The target is the EscE/YscE/SsaE family type III secretion system needle protein co-chaperone from Endozoicomonas.

Target sequence: MKDQNTDNEKIHLSDLEDRLILDTQGELREEVLKELVEEAFRLKTARDKGLSPDEFETNDRMITALMAAAEVVDKTWNTHHKKH

Starting antibody Fv, with heavy (HC) and light (LC) chains each numbered sequentially: VH: QVQLQQSDAELVKPGASVKISCKASGYTFTSHEIHWAKQKPEQGLEWIGYINTYNGDTKYNEKFKGKATLTADKSSSTAYMQLNSLTSEDSAVYFCKRDSGIHWGQGTTLTVSS VL: DIQMTQSPASLSVSVGETVTITCRASENIISNLAWYQQKQGKSPQLLVYAGSSLLDGVPSRFSGSGSGTQYSLKINSLQSEDFGSYYCQHDYQNTYTFGGGTRLEIK

In silico complex, binder last:
Amino acid sequence: MKDQNTDNEKIHLSDLEDRLILDTQGELREEVLKELVEEAFRLKTARDKGLSPDEFETNDRMITALMAAAEVVDKTWNTHHKKH
Amino acid sequence: QVQLQQSDAELVKPGASVKISCKASGYTFTSHEIHWAKQKPEQGLEWIGYINTYNGDTKYNEKFKGKATLTADKSSSTAYMQLNSLTSEDSAVYFCKRDSGIHWGQGTTLTVSS
Amino acid sequence: DIQMTQSPASLSVSVGETVTITCRASENIISNLAWYQQKQGKSPQLLVYAGSSLLDGVPSRFSGSGSGTQYSLKINSLQSEDFGSYYCQHDYQNTYTFGGGTRLEIK
Repeated sequence: MKDQNTDNEKIHLSDLEDRLILDTQGELREEVLKELVEEAFRLKTARDKGLSPDEFETNDRMITALMAAAEVVDKTWNTHHKKH
Repeated sequence: QVQLQQSDAELVKPGASVKISCKASGYTFTSHEIHWAKQKPEQGLEWIGYINTYNGDTKYNEKFKGKATLTADKSSSTAYMQLNSLTSEDSAVYFCKRDSGIHWGQGTTLTVSS
Repeated sequence: DIQMTQSPASLSVSVGETVTITCRASENIISNLAWYQQKQGKSPQLLVYAGSSLLDGVPSRFSGSGSGTQYSLKINSLQSEDFGSYYCQHDYQNTYTFGGGTRLEIK
């Protein structure tokens, strides 16, 4: 029966890094990068409501974190799928 | 709604300085960076730099360091760009814009003529 | 500094045709790319942000695509109001370089 092969082959895909390893064509990478950059754009435009100094600093930190996350996602994908 | 109103066209002599203004309305001035760009006749756009209007921090395209100085006045909701030591190469339309790129000023034409 | 190479520099086309404009960045900009339209004597107008996201109110005949270092703006079924100049710009790592532009002219 094939069921024991399924039981012996545990594939844990809950971690984004694991999913990026399986993402040979880069479709997941592109989707995740697009979402991160879109959210950064949304945060920039949300400033139109007027922000207190503390709110502005938080907003700016979030944008910085989103861009850092995008770099990590792209670097992780490249490490597993590109030479060099 | 959101509006960036730039100062009028300037005609200046080589060696002079000019200060172009960008008055903001319709939003909280200190919540957005103001960027500046240059466009020579029949040429493309060049990014000059930006100013953080809350704390005054600036960043410049290396090409424009020493040429352009960016400042902002919170009380008047106005950003300024000063251009020094003008030459004919500085003749262009200059734009201000907000950081998201949705809102641009109308442009200020600078003509440097001997 | 990240250089942006935009092509073609100019294009002469007819209403109803499909046009593709490309931008190549000298290094990965991680989809931090915008496309602007500029009509004669006017300020640039944002069309696309994040490489492929269309700003609200921009006609669906415009589309952006690409990733990494290579990006494209496509205009399907060109309309008379689409003639003008187009620019890409990256906004990666707090620098903001424009492409050289593409002049789109009526044939």

Nothing here is measured: all structures and effects on binding are a model's predictions.

Round 1. Does HC S31E/LC S53Y/LC Y92N favour or disfavour binding to the target?

Prediction: It strongly disfavours binding. HC Ser31 starts out hydrogen-bonded to the backbone of target Leu51, LC Ser53 to target Lys34 and Glu38, and LC Tyr92 to target Glu71. The variant cannot be placed reliably, so disruption of these bonds is only a plausible cause. The starting Fv remains the working design.

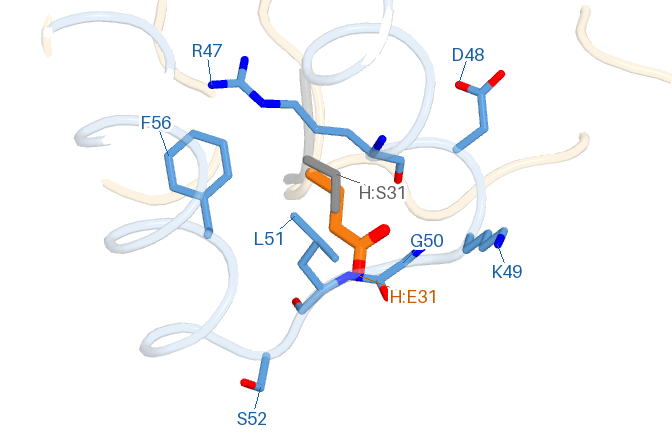
HC S31E, laid onto the earlier pose near target Arg47 and Leu51, with the old side chain gray, the new one orange and target residues blue. The close-ups each come from a single predicted structure, whose polar contacts are dashed; the text follows the consensus of the predictions, so the two can differ.

Round 2. Is HC H32Y/LC I30V/LC S52P affinity-enhancing, affinity-reducing or neutral?

Prediction: Affinity-reducing, and it is dropped. HC His32 bonds to target Asp48, LC Ile30 lies against target Leu33, Ala70, Glu71 and Asp74, and LC Ser52 bonds to target Lys34. Valine offers less packing surface and proline has no hydroxyl, but with no dependable pose these explanations stay tentative.

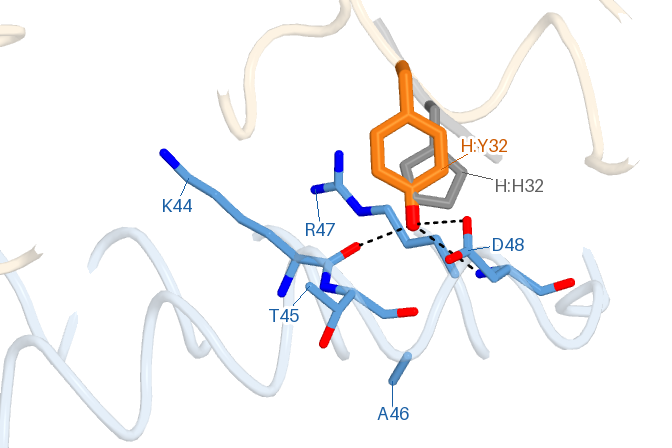
HC H32Y beside target Lys44, Arg47 and Asp48.

Round 3. Does HC S31H/HC R98K/LC S53E outperform the working design in binding?

Prediction: No, it is on par and is not kept. HC His31 trades target Arg47 and Leu51 for Phe56, and HC Lys98 touches target Asp48 without arginine's salt bridge. LC Glu53 gains a salt bridge to target Lys34 but sits near the like-charged Glu38. Gains and losses may cancel.

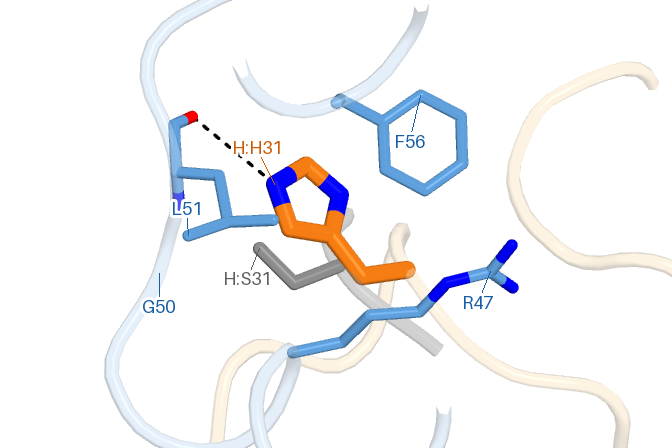
HC S31H near target Arg47, Leu51 and Phe56.

Round 4. Would HC Y27F/LC Y49S be a gain or a loss for binding?

Prediction: Neither, so the working design stands. HC Tyr27 only grazes target Asp48, and phenylalanine makes no lasting contact. LC Ser49 keeps target Phe41 but loses the tyrosine's packing against Glu38. The pose shifts, and a new salt bridge from HC Glu33 to target Arg47 may offset contacts lost by HC Ser31 and His32.

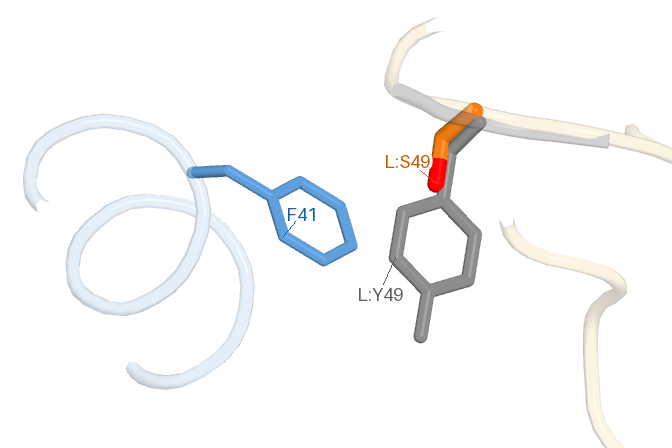
LC Y49S at target Phe41, with the old binder laid onto the new pose.

Round 5. What does LC I30L/S31Q do to the interaction?

Prediction: It tightens the interaction greatly, and this becomes the working design. LC Leu30 retains target Leu33, Glu71 and Asp74 while losing Ala70. LC Ser31 merely brushes target Val37, whereas the longer glutamine lies along target Leu33 and Lys34 and hydrogen-bonds to Glu30, which LC Ser67 releases. That extra reach is a likely benefit, though neither edit is tried alone.

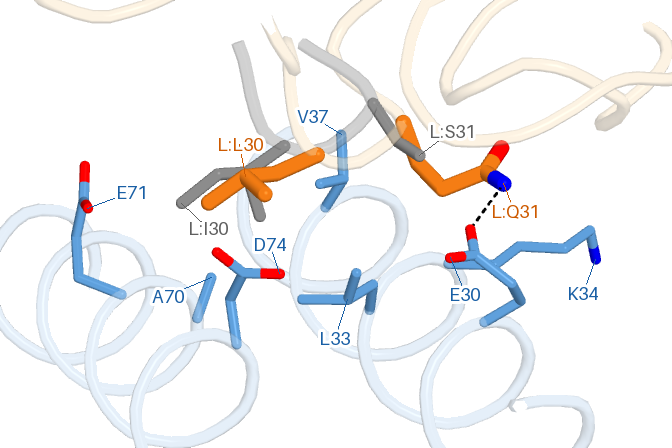
LC I30L/S31Q among target Glu30, Leu33, Lys34 and Asp74.

Round 6. Is binding favoured or disfavoured by LC Y49L/L55W/Y92H?

Prediction: Strongly disfavoured, and the edits are discarded. LC Tyr49 and Leu55 both rest against target Phe41. In a shifted pose, LC Leu49 only skims target Asp48 and LC Trp55 meets target Thr45 and Lys49. LC His92 lacks the tyrosine's bond to target Glu71. Giving up both Phe41 contacts and that bond probably costs more than the tryptophan recovers.

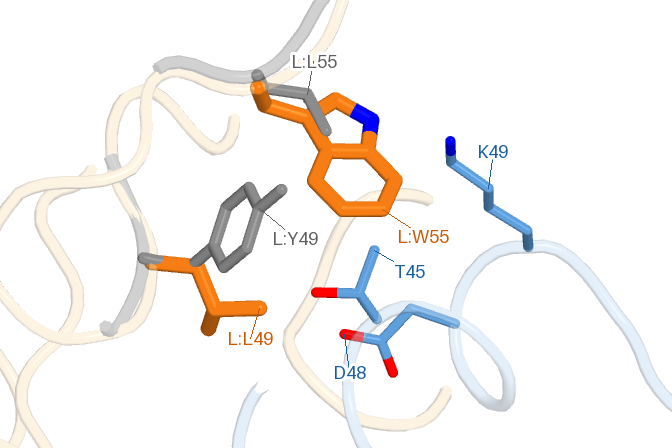
LC Y49L/L55W near target Thr45, Asp48 and Lys49, with the old binder laid onto the new pose.

Round 7. How should HC S31N/LC S53P be classed for affinity?

Prediction: Affinity-reducing, so it is set aside. HC Asn31 reaches target Phe56 but loses the serine's contacts with Arg47. LC Pro53 still touches target Glu38, yet cannot reproduce serine's hydrogen bonds to Lys34 and Glu38. Losing the hydroxyl between these opposite charges may be the cost.

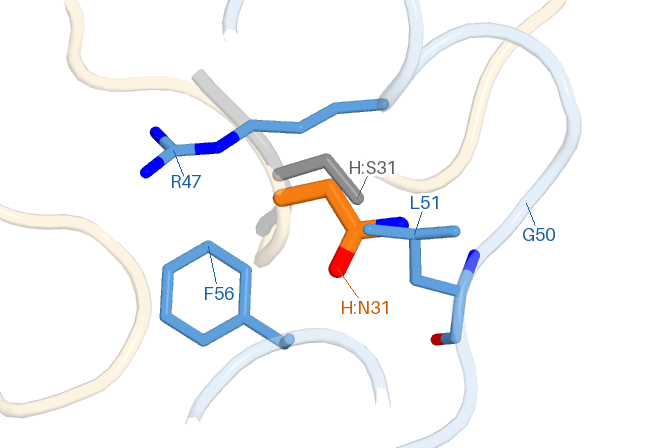
HC S31N near target Arg47 and Phe56.

Round 8. Does LC L30V/Y49F/A50L bind better than the working design?

Prediction: No, it falls far short and is not adopted. No trustworthy pose emerges. LC Ala50 fits against target Val37 and Glu38, where leucine may be too bulky. Valine also shortens LC Leu30 beside target Leu33, and phenylalanine strips the hydroxyl from LC Tyr49, which lies on target Glu38 and Phe41.

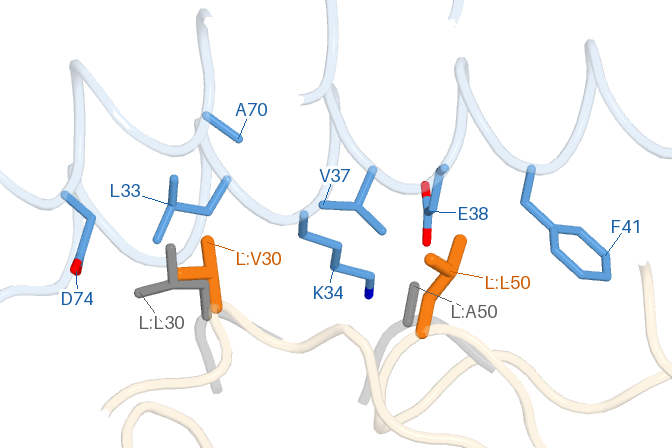
LC L30V/A50L facing target Leu33, Val37 and Glu38.

Round 9. Is HC S31N/H32F/S100D a gain or a loss for binding?

Prediction: A gain, and all three edits are carried forward. HC Asn31 keeps the serine's backbone bond to target Arg47, adds a bond to that residue's backbone and reaches Phe56. HC Phe32 replaces histidine's hydrogen bonds with packing across target Lys44, Arg47 and Asp48. HC position 100 moves from target Phe41 to Lys44, and HC Asp99 forms a salt bridge with that lysine. Together these seem to outweigh placing HC Asp100 near the like-charged target Asp48.

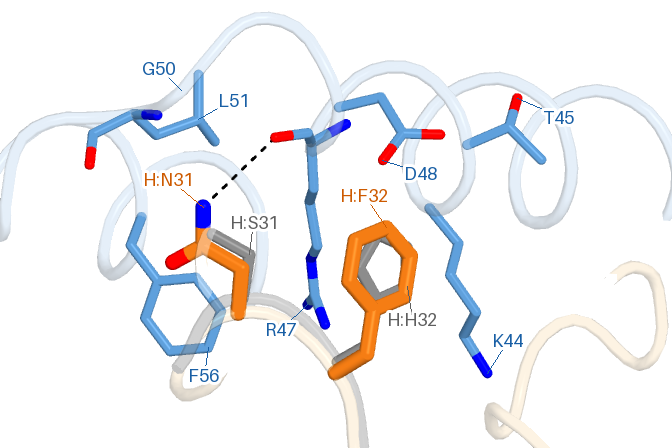
HC S31N/H32F against target Lys44, Arg47, Asp48 and Phe56.

Round 10. How does HC F32V/HC D99Q/LC N32D affect the interaction?

Prediction: It loosens the interaction greatly and is dropped. HC Val32 retains only target Arg47 of the ring's three partners. Neutral HC Gln99 bonds to Arg47 but forfeits the salt bridge to target Lys44, which LC Asp91 takes up. LC Asp32 keeps target Val37 and adds Met67, placing a charge among nonpolar side chains. Any of the three could contribute.

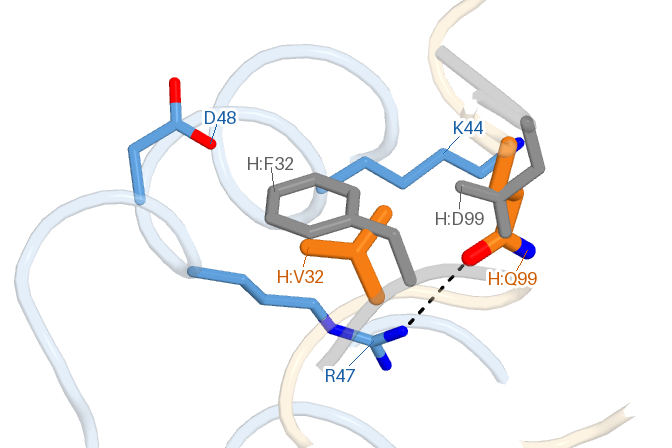
HC F32V/D99Q near target Lys44, Arg47 and Asp48.

Round 11. Does HC N31S/D100S favour or disfavour binding?

Prediction: It disfavours binding, so HC Asn31 and Asp100 stay. HC Ser31 bonds to the backbone of target Leu51 instead of engaging Arg47 and Phe56, and HC Ser100 returns from target Lys44 to Phe41. Because HC Phe32 is still present, the reverted pair appears to matter in its own right.

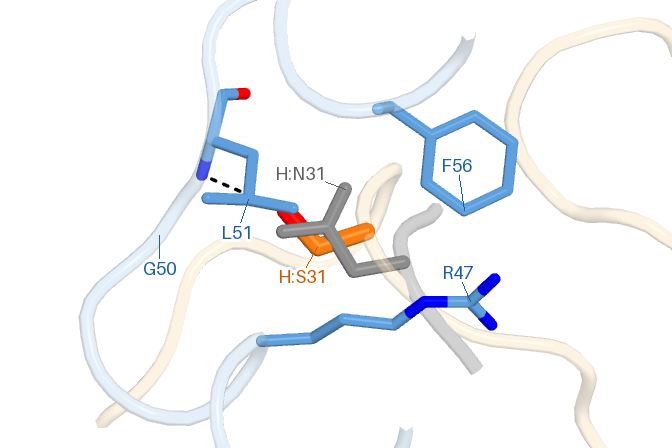
HC N31S near target Arg47, Leu51 and Phe56.

Round 12. Does HC F32L/LC N28L/LC N32L enhance affinity, reduce it or leave it unchanged?

Prediction: It reduces affinity sharply and is not kept. HC Leu32 holds target Lys44 and Arg47 but misses Asp48. LC position 28 makes only glancing contact near target Asp74 with either side chain, while LC Leu32 adds target Met67 to Val37. Elsewhere, LC Leu55 loses target Phe41. The missing HC ring is one suspect.

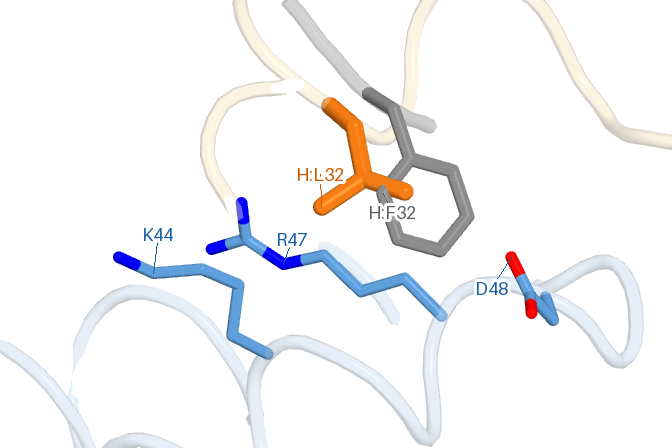
HC F32L beside target Lys44, Arg47 and Asp48.

Round 13. Does HC F32L/I102V outperform the working design?

Prediction: No, it underperforms badly and is discarded. HC Leu32 again misses target Asp48, while HC Val102, like isoleucine, touches target Phe41. LC Ser53 also loses its bond to target Lys34. Every variant replacing HC Phe32 with an aliphatic residue fares poorly, suggesting that the flat ring matters, although each carries other edits.

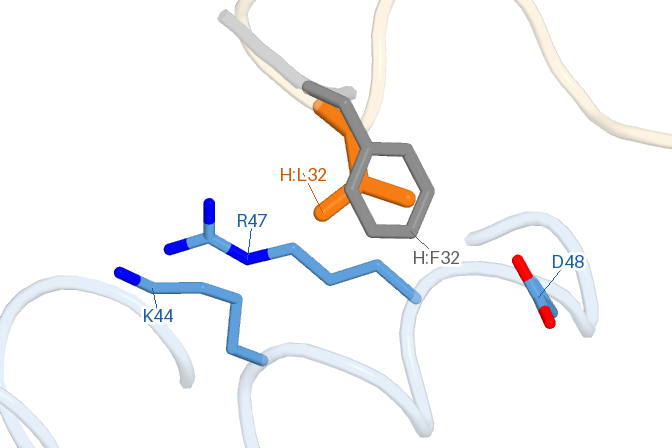
HC F32L with target Lys44, Arg47 and Asp48.

Round 14. Would HC N31W/HC D100T/LC A50Q be a gain or a loss?

Prediction: A large loss, leaving the working design unchanged. The Fv docks differently. HC position 31 leaves target Arg47 and Phe56 for the patch around Val37, Met67 and Ala70, and LC position 50 leaves target Val37 and Glu38 for Phe56. HC Thr100 loses target Lys44. The larger side chains may not fit the previous arrangement.

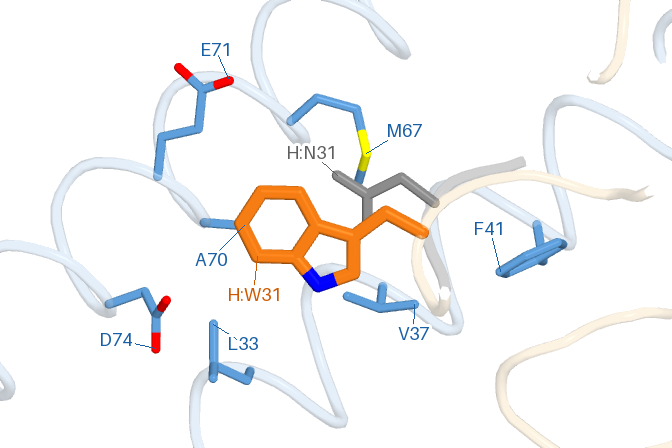
HC N31W near target Val37, Met67 and Ala70, with the old binder laid onto the new pose.

Round 15. What does HC Y54R/LC N32F/LC D91S do to the interaction?

Prediction: It tightens the interaction, and this becomes the working design. HC Arg54 lies against target Phe56, a favourable kind of pairing for arginine, where tyrosine has no stable contact. LC Phe32 extends asparagine's contact with target Val37 to Met67 and Ala70, seemingly covering this nonpolar patch better than aspartate or leucine. LC position 91 has no steady contact before or after, so its role is unexplained.

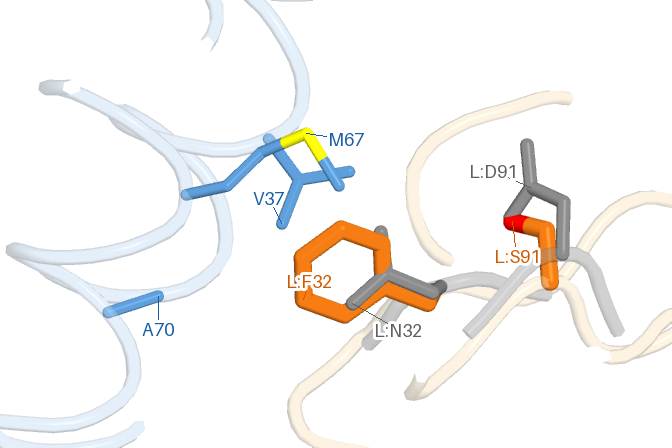
LC N32F/D91S near target Val37, Met67 and Ala70.

Round 16. Is binding favoured or disfavoured by HC R54Y/D99E?

Prediction: Disfavoured, and neither edit is kept. HC Tyr54 gives up arginine's contact with target Phe56, while HC Glu99 preserves aspartate's salt bridge to target Lys44. The lost Phe56 contact is the likelier cause, though the longer acid may also contribute.

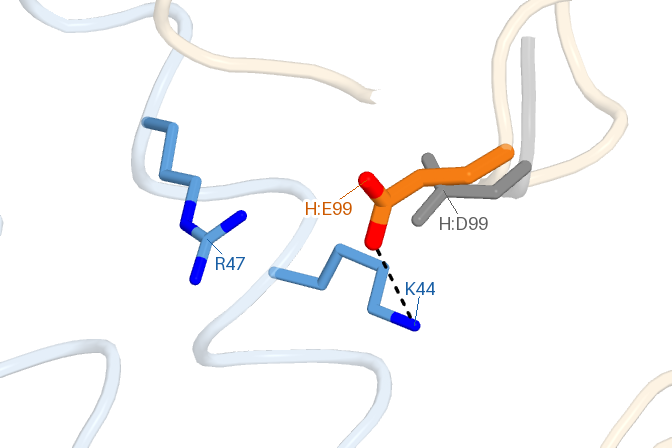
HC D99E near target Lys44 and Arg47.

Round 17. Is HC N31D/LC A50R affinity-enhancing, affinity-reducing or neutral?

Prediction: Strongly affinity-reducing, and it is dropped. HC Asp31 stays against target Arg47 and Phe56 but, lacking the amide donor, loses the bond to Arg47's backbone. LC Arg50 keeps target Val37 and loses Glu38. Nearby, LC Phe32, Leu46 and Tyr49 each lose a contact, which suggests crowding where alanine fits.

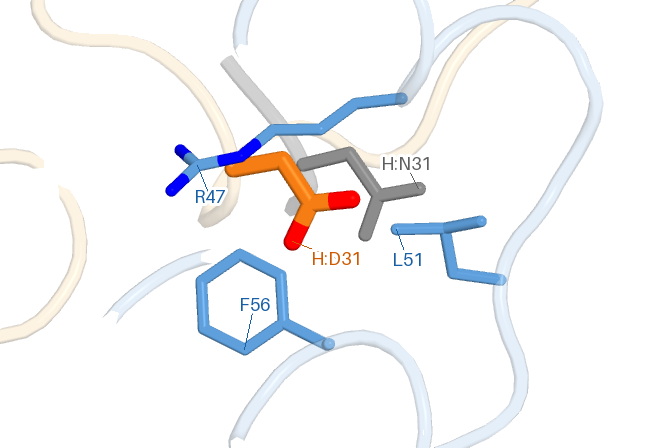
HC N31D beside target Arg47, Leu51 and Phe56.

The best design comes from round 15 and carries HC S31N/H32F/Y54R/S100D and LC I30L/S31Q/N32F/D91S. It is predicted to bind far better than the starting Fv, with a confidently modelled interface.

Final sequence: VH: QVQLQQSDAELVKPGASVKISCKASGYTFTNFEIHWAKQKPEQGLEWIGYINTRNGDTKYNEKFKGKATLTADKSSSTAYMQLNSLTSEDSAVYFCKRDDGIHWGQGTTLTVSS VL: DIQMTQSPASLSVSVGETVTITCRASENILQFLAWYQQKQGKSPQLLVYAGSSLLDGVPSRFSGSGSGTQYSLKINSLQSEDFGSYYCQHSYQNTYTFGGGTRLEIK

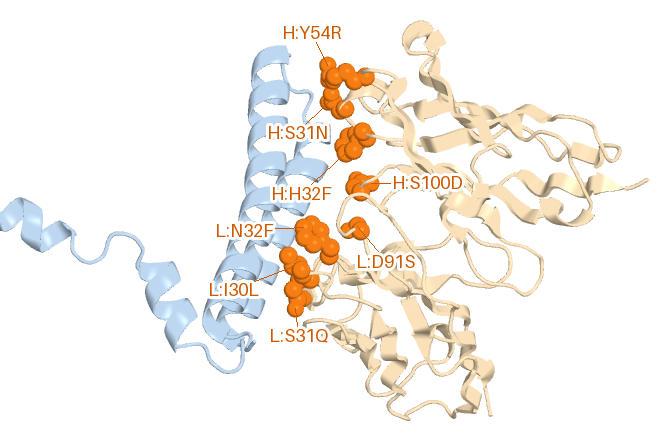
The final complex, with the target pale blue, the binder pale orange and side chains that differ from the start as orange spheres.

On the heavy chain, the predictions favour an amide at HC 31 bonding to the backbone of target Arg47, phenylalanine at HC 32 across target Lys44, Arg47 and Asp48, and arginine at HC 54 against target Phe56. Salt bridges from HC Arg98 to target Asp48 and from HC Asp99 to target Lys44 complete this region.

On the light chain, they favour leucine at LC 30 and phenylalanine at LC 32 over the nonpolar patch of target Leu33, Val37, Met67 and Ala70. Around it, LC Gln31 bonds to target Glu30, LC Ser53 to target Lys34 and Glu38, and LC Tyr92 to target Glu71. Target Phe41 is covered by LC Leu46, Tyr49 and Leu55 and by HC Ile102.

The predictions argue against enlarging LC Ala50, shrinking HC Phe32 or LC Leu30, putting proline at LC 52 or 53, and uncovering target Phe41, though each caution rests on edits made in combination.